# Side chains at the interface of a minibinder and a Hymenobacter protein

The starting design is a 94-residue minibinder that lays a loop and the start of a helix against its target, an Immunity protein 35 domain-containing protein from Hymenobacter. All structures and binding effects here come from a model, and none has been measured.

Target sequence: MLTKQEARRVAQTALAVIQEMPGNADLGLVLIGPLATESDLAWVFPFNTSEYVQTGNVGAMAVGVGPILVNRATGVPFVAPPMPLEHLLAQYAASNGEPYNWF

Starting binder: MEKLLKKIVLKDGEYITIKELLEILKELGFNPDGVQEYEGDEENPDPTGPVLRASEENNRVIIEFYEDPEKPPVAVITIEETPLNTVVTIYRVQ

Binder residues 13 to 19 form backbone hydrogen bonds with target Asn24, Gly59, Met61 and Val63. Within this stretch, Tyr15 rests on a hydrophobic patch that includes target Leu29, Phe47 and Val65, while binder Ile18 meets target Val58, Met61 and Val63. Nearby, the binder's strands and its Asn59 loop cover target Pro81, Pro82 and Met83.

Each variant is compared with the working design, the best so far. All mutations are in the binder.

## 1. Glu57→Leu and Pro83→Glu

Glu57→Leu with Pro83→Glu leaves predicted binding about the same. Leucine gives up only glancing contacts with target residues 82 to 84, and glutamate meets target Phe103 as proline does. Neither mutation is kept.

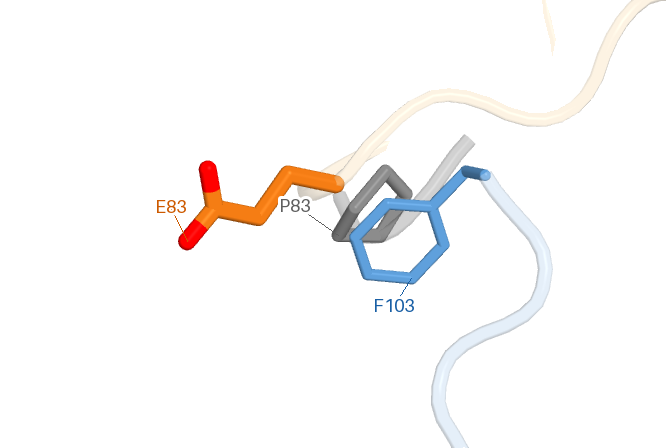
Pro83→Glu beside target Phe103, with the old side chain gray, the new one orange and the target blue. Each close-up shows one of several predicted models, with close polar atoms joined by dashes; some don't hold up in repeat predictions, and the text doesn't count them.

## 2. Ile18→His and Asn59→Leu

With Ile18→His and Asn59→Leu, predicted binding is much weaker. The model finds no reliable placement for the binder. Polar histidine may suit target Val58, Met61 and Val63 poorly, but its effect cannot be separated from leucine's.

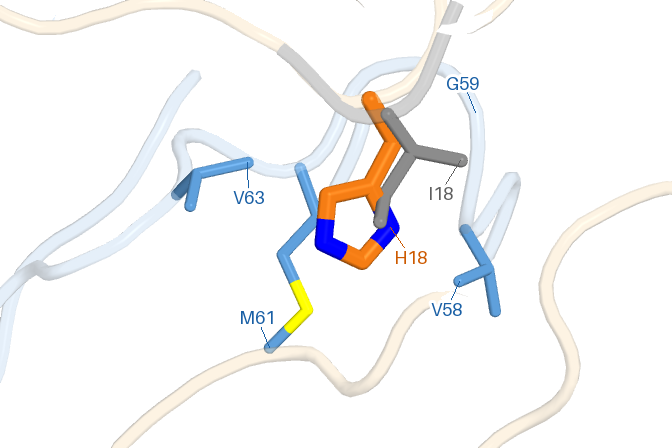
Ile18→His with target Val58, Gly59, Met61 and Val63.

## 3. Ile18→Thr and Val61→Thr

Ile18→Thr and Val61→Thr together come out behind in the prediction. Binder Thr18 adds a hydrogen bond to the backbone of target Val58 but stops packing against Met61 and Val63, and binder Thr61 only grazes target Pro82. The new bond apparently cannot repay the lost nonpolar contact.

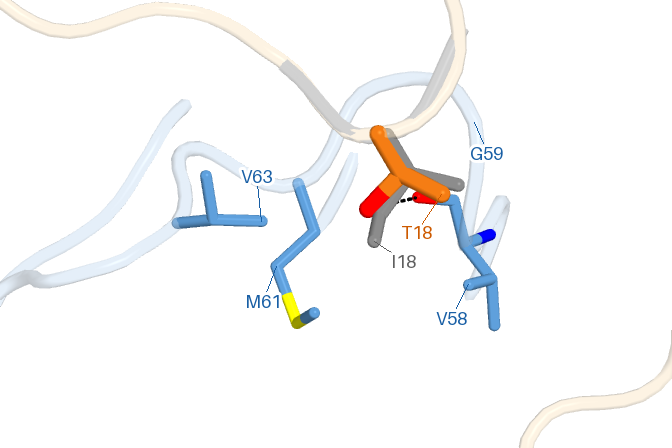
Ile18→Thr with target Val58, Gly59, Met61 and Val63.

## 4. Asn59→Ile

Asn59→Ile alone is predicted to impair binding severely. Asparagine lies against target Pro81 and Phe103 and makes a backbone hydrogen bond with Pro82, whereas the variant cannot be placed with confidence. Isoleucine branches at its β-carbon, next to the main chain, and may disfavor the loop shape this bond needs.

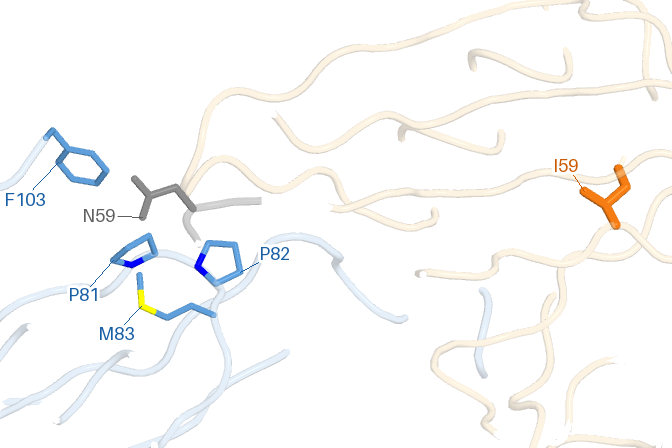
Asn59→Ile, laid onto the earlier design's pose, near target Pro81, Pro82, Met83 and Phe103.

## 5. Arg60→Glu

Predicted affinity decreases with Arg60→Glu. Either side chain merely brushes target Pro82, so direct contacts do not explain the result. The charge reversal may act indirectly, since binder Asn59 loses its packing against target Pro81.

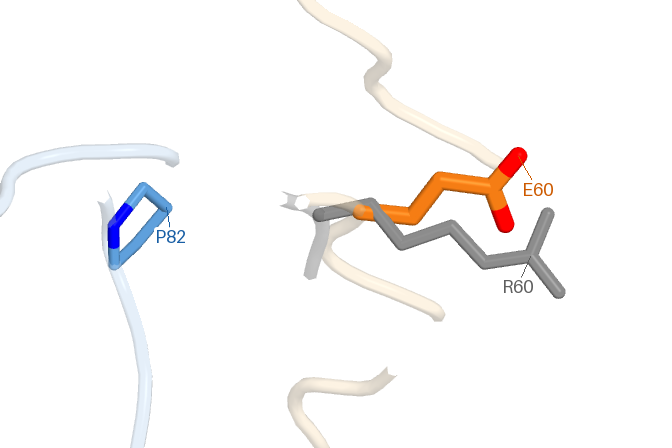
Arg60→Glu near target Pro82.

## 6. Tyr15→His and Val61→Ile

Combining Tyr15→His with Val61→Ile is expected to reduce affinity sharply. No dependable bound structure emerges. Histidine, being smaller and more polar, probably covers target Leu29, Phe47 and Val65 less well than tyrosine, though added bulk at binder position 61 could contribute.

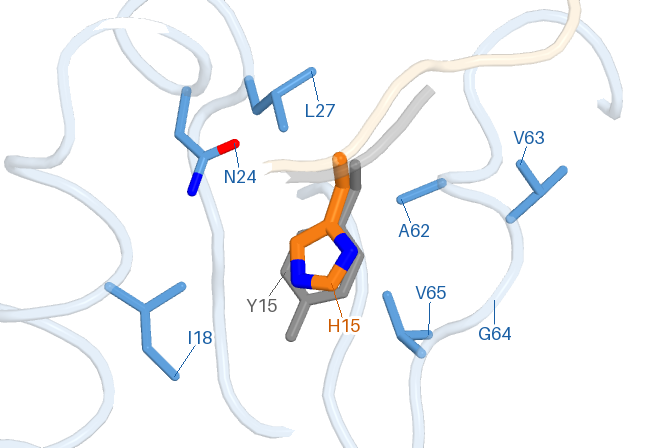
Tyr15→His with target Ile18, Asn24, Leu27 and residues 62 to 65.

## 7. Ala54→Ile

Predicted binding is stronger with Ala54→Ile. Alanine makes no lasting contact from its strand, while the longer isoleucine reaches target Met61. Added hydrophobic contact is one plausible reason, and isoleucine's preference for strands is another. Binder Thr17 loses its contact with target Ala60. The mutation enters the working design.

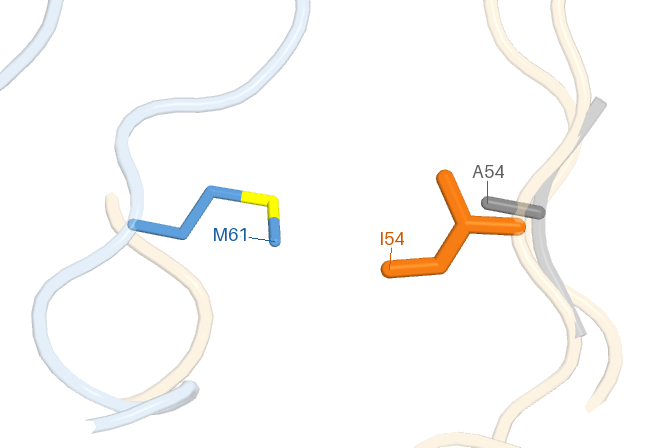
Ala54→Ile beside target Met61.

## 8. Leu21→Ser and Asn59→Met

Leu21→Ser with Asn59→Met comes out about level in the prediction. Methionine preserves the backbone bond to target Pro82 and reaches Met83, Trp102 and Phe103, while binder position 21 stays peripheral. Losses elsewhere, including binder Ile54 against target Met61, may offset these gains. The working design stands.

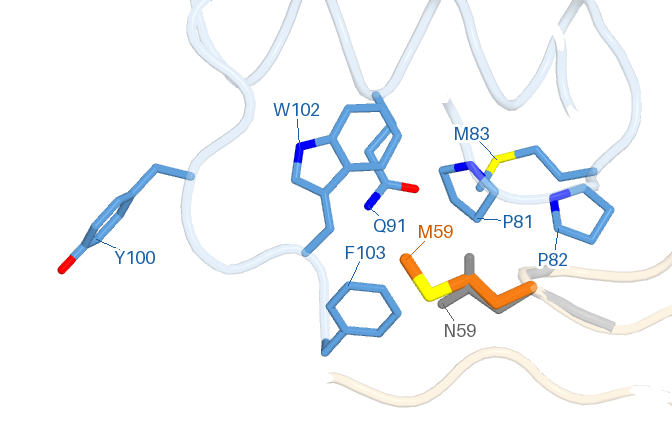
Asn59→Met among target residues including Pro81, Pro82, Met83, Trp102 and Phe103.

## 9. Glu14→Leu and Ile18→Tyr

Glu14→Leu and Ile18→Tyr put the variant far behind in the prediction. Leucine cannot make glutamate's hydrogen bond to the backbone of target Gly23. Tyrosine retains target Met61 and Val63 but loses Val58, perhaps because a flat ring fits less snugly there. Either loss could matter.

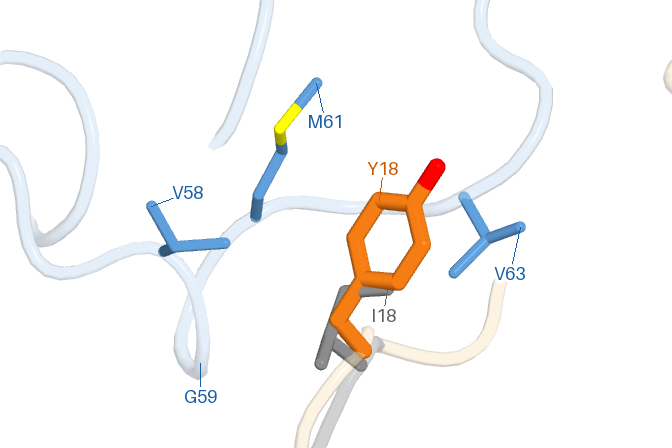
Ile18→Tyr with target Val58, Gly59, Met61 and Val63.

## 10. Tyr15→Arg and Glu81→Asp

Predicted affinity decreases steeply with Tyr15→Arg and Glu81→Asp. Arginine keeps the backbone bond to target Asn24 but leaves much of the patch, including Leu29 and Phe47, as might be expected of a charged group. Aspartate trades target Pro81 for Trp102. Hydrogen bonds to target Gly23 and Pro82 also disappear.

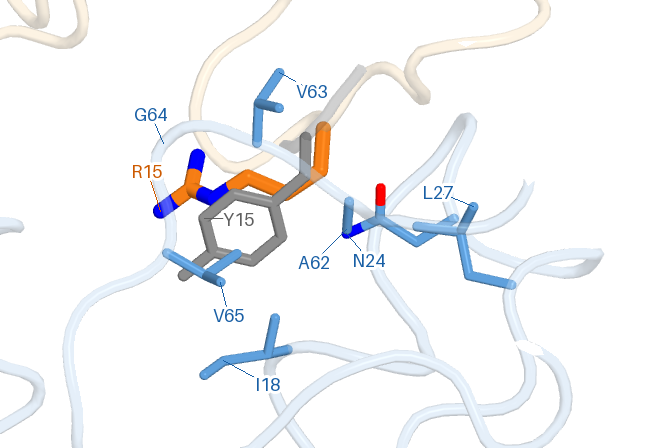
Tyr15→Arg with target Ile18, Asn24, Leu27 and residues 62 to 65.

## 11. Asp12→Thr and Glu37→Val

Asp12→Thr with Glu37→Val is expected to enhance affinity greatly. Aspartate only skims target Met21, whereas threonine settles against target Trp102, and binder Lys11 now rests on that methionine. Valine meets target Val58 as glutamate does, but offers it a wholly nonpolar partner.

Removing two charges near hydrophobic surfaces plausibly lowers the cost of shedding water, although neither mutation can be credited alone. Binder Ile54 no longer contacts target Met61, so that contact seems dispensable. Both mutations join Ile54 in the working design.

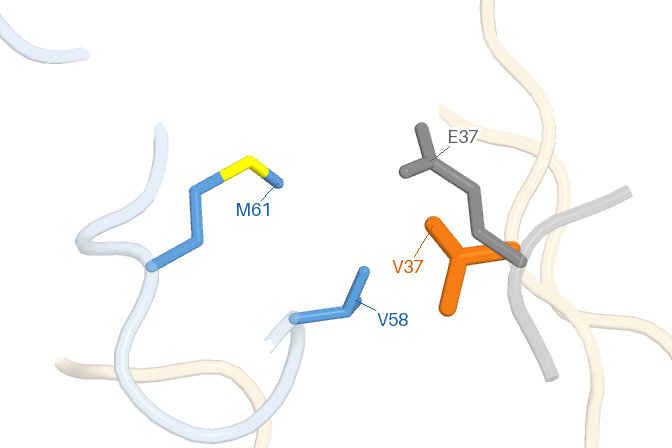
Glu37→Val beside target Val58 and Met61.

## 12. Gly13→Val and Thr17→Ile

With Gly13→Val and Thr17→Ile, predicted binding is far weaker. In the working design, the glycine backbone bonds to target Asn24 and the threonine lies on target Ala60 and Met61. The variant's placement is uncertain, so crowding of this closely fitted loop is only a possibility.

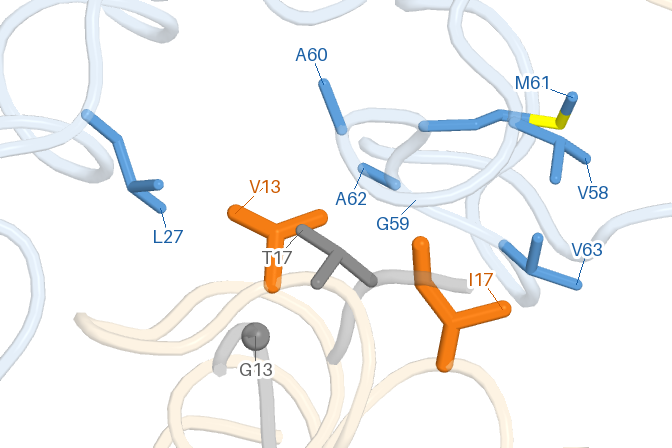
Thr17→Ile and Gly13→Val with target Leu27 and residues 58 to 63.

## 13. Thr12→Asp and Asn59→Val

Thr12→Asp and Asn59→Val are together predicted to impair binding greatly. Restoring aspartate forfeits that position's contact with target Trp102. Valine still touches target Pro81 but loses the backbone bond to Pro82, consistent with the β-branching problem suggested by isoleucine.

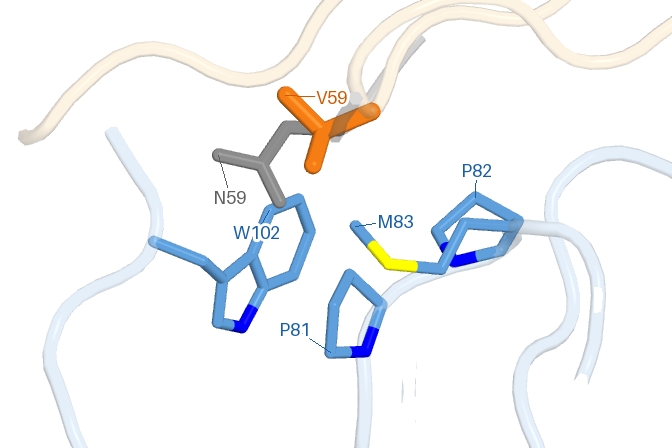
Asn59→Val with target Pro81, Pro82, Met83 and Trp102.

## 14. Val61→Met

Val61→Met is expected to reduce affinity. Methionine keeps target Val63 and Pro82 and adds Gly64, but binder Glu56 and Asn59 lose their hydrogen bonds to the backbone of target Met83 and Pro82, respectively. The longer side chain may wedge these surfaces apart.

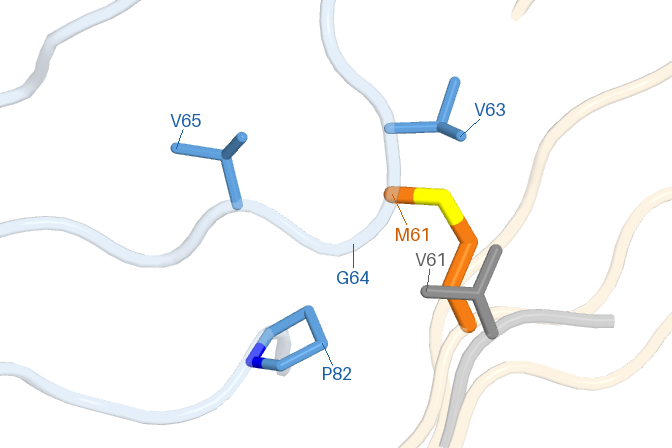
Val61→Met with target Val63, Gly64, Val65 and Pro82.

## 15. Gly13→Val and Tyr15→Ile

The variant bearing Gly13→Val and Tyr15→Ile comes out behind in the prediction. Both backbone bonds to target Asn24 survive. Valine contacts target Met21 in place of binder Lys11 and Glu14, and the bond to target Gly23 is lost. Isoleucine reaches target Leu27 and Leu29 but misses Phe47 and Val65, suggesting that hydrophobicity alone cannot replace the ring's reach.

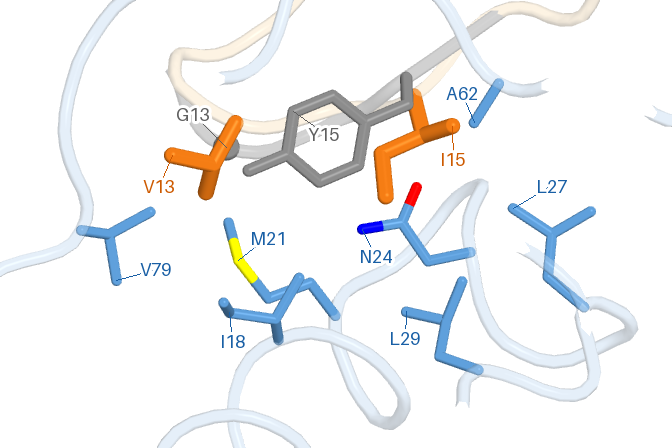
Tyr15→Ile and Gly13→Val among target residues including Met21, Asn24, Leu27, Leu29 and Ala62.

## 16. Glu14→Leu and Asn58→Ser

Predicted binding is weaker with Glu14→Leu and Asn58→Ser. Leucine preserves the packing against target Met21 and Gly23 but not the hydrogen bond to Gly23. The shorter serine drops asparagine's bond to target Gln91. One or both polar links probably help hold the interface.

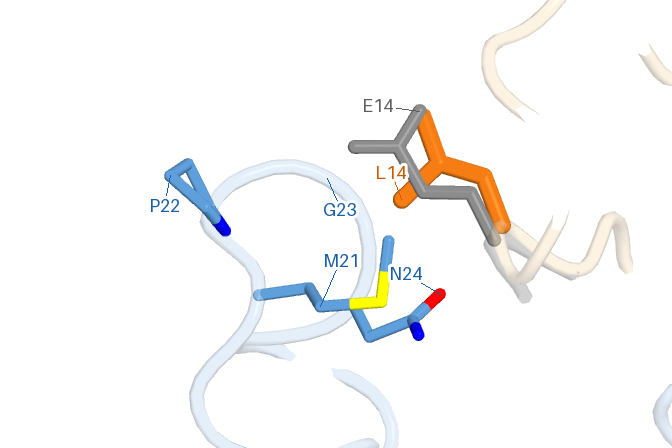
Glu14→Leu with target Met21, Pro22, Gly23 and Asn24.

## 17. Glu14→Gly and Glu81→Leu

When Glu14→Gly accompanies Glu81→Leu, predicted affinity decreases. Glycine has no side chain to lay against target Met21 or bond to Gly23. Leucine keeps target Pro82 and exchanges Pro81 for Gly64 and Trp102, which apparently does not compensate.

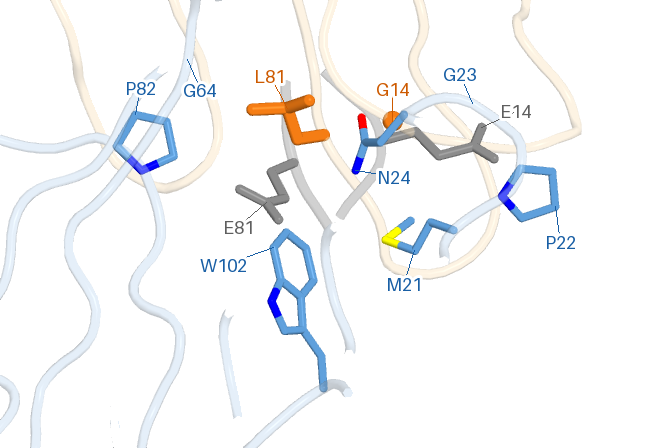
Glu81→Leu and Glu14→Gly with target residues 21 to 24, Gly64, Pro82 and Trp102.

## 18. Thr12→Met and Asn59→Tyr

Predicted affinity is essentially unchanged by Thr12→Met with Asn59→Tyr. Methionine spans target Trp102 and Phe103. Tyrosine retains the backbone bond to target Pro82, adds packing against Met83 and Trp102, and bonds to Gln91. Binder Glu56, however, loses its bond to target Met83, which may help cancel the gains. Neither mutation is carried forward.

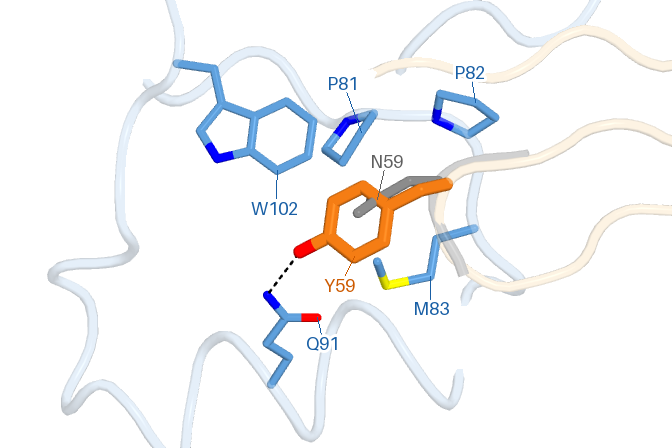
Asn59→Tyr with target Pro81, Pro82, Met83, Gln91 and Trp102.

## 19. Arg60→Glu

In the current working design, Arg60→Glu makes little difference to predicted binding. Both residues again lie at the fringe of target Pro82, and the contacts do not explain the contrast with variant 5. Arginine stays.

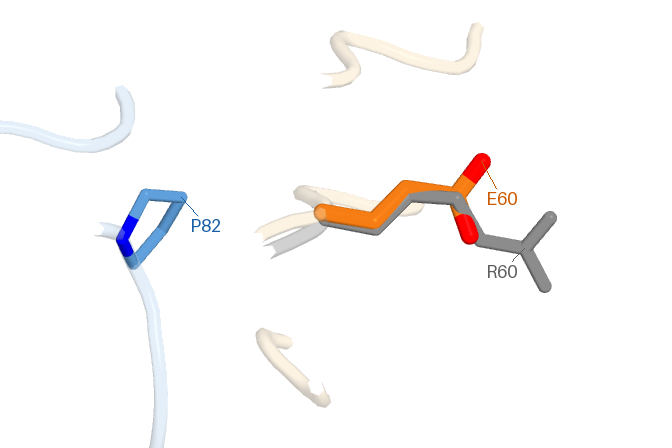
Arg60→Glu beside target Pro82.

## The final design

The best design overall is variant 11, which carries Asp12→Thr, Glu37→Val and Ala54→Ile. Its predicted binding is far stronger than the starting design's, and its interface is modelled with confidence.

Final binder: MEKLLKKIVLKTGEYITIKELLEILKELGFNPDGVQVYEGDEENPDPTGPVLRISEENNRVIIEFYEDPEKPPVAVITIEETPLNTVVTIYRVQ

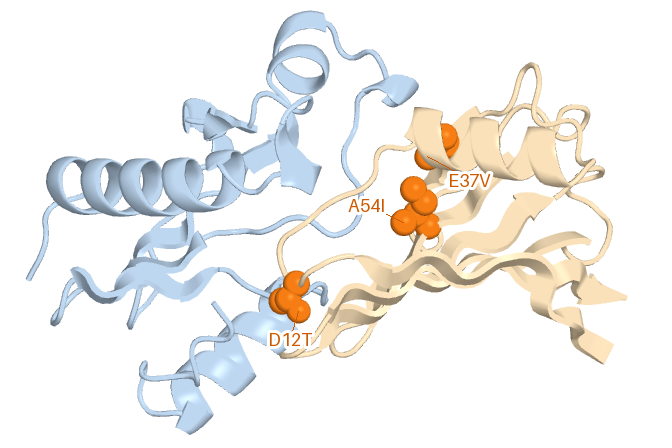
The final complex, with the target pale blue, the binder pale orange and the side chains that differ from the start as orange spheres.

## What this target wants from a binder

The predictions favor a binder whose residues 13 to 19 hydrogen-bond along the target, with Tyr15 covering target Leu29, Phe47 and Val65, and binder Ile18 covering target Val58, Met61 and Val63. They also favor keeping the binder's small Gly13 and its hydrogen-bonding Glu14 and Asn58. Uncharged residues at binder positions 12 and 37 appear to suit target Trp102 and Val58. All of these preferences rest on paired mutations, so individual contributions remain uncertain.

Single mutations favor isoleucine over alanine at binder position 54 and compact valine over methionine at 61. Binder position 59 appears to need a residue that preserves the backbone bond to target Pro82, as asparagine, methionine and tyrosine do. The predictions argue against β-branched residues there, against histidine, arginine or isoleucine at 15, against polar or aromatic residues at 18, and against added bulk that costs hydrogen bonds to the target's backbone.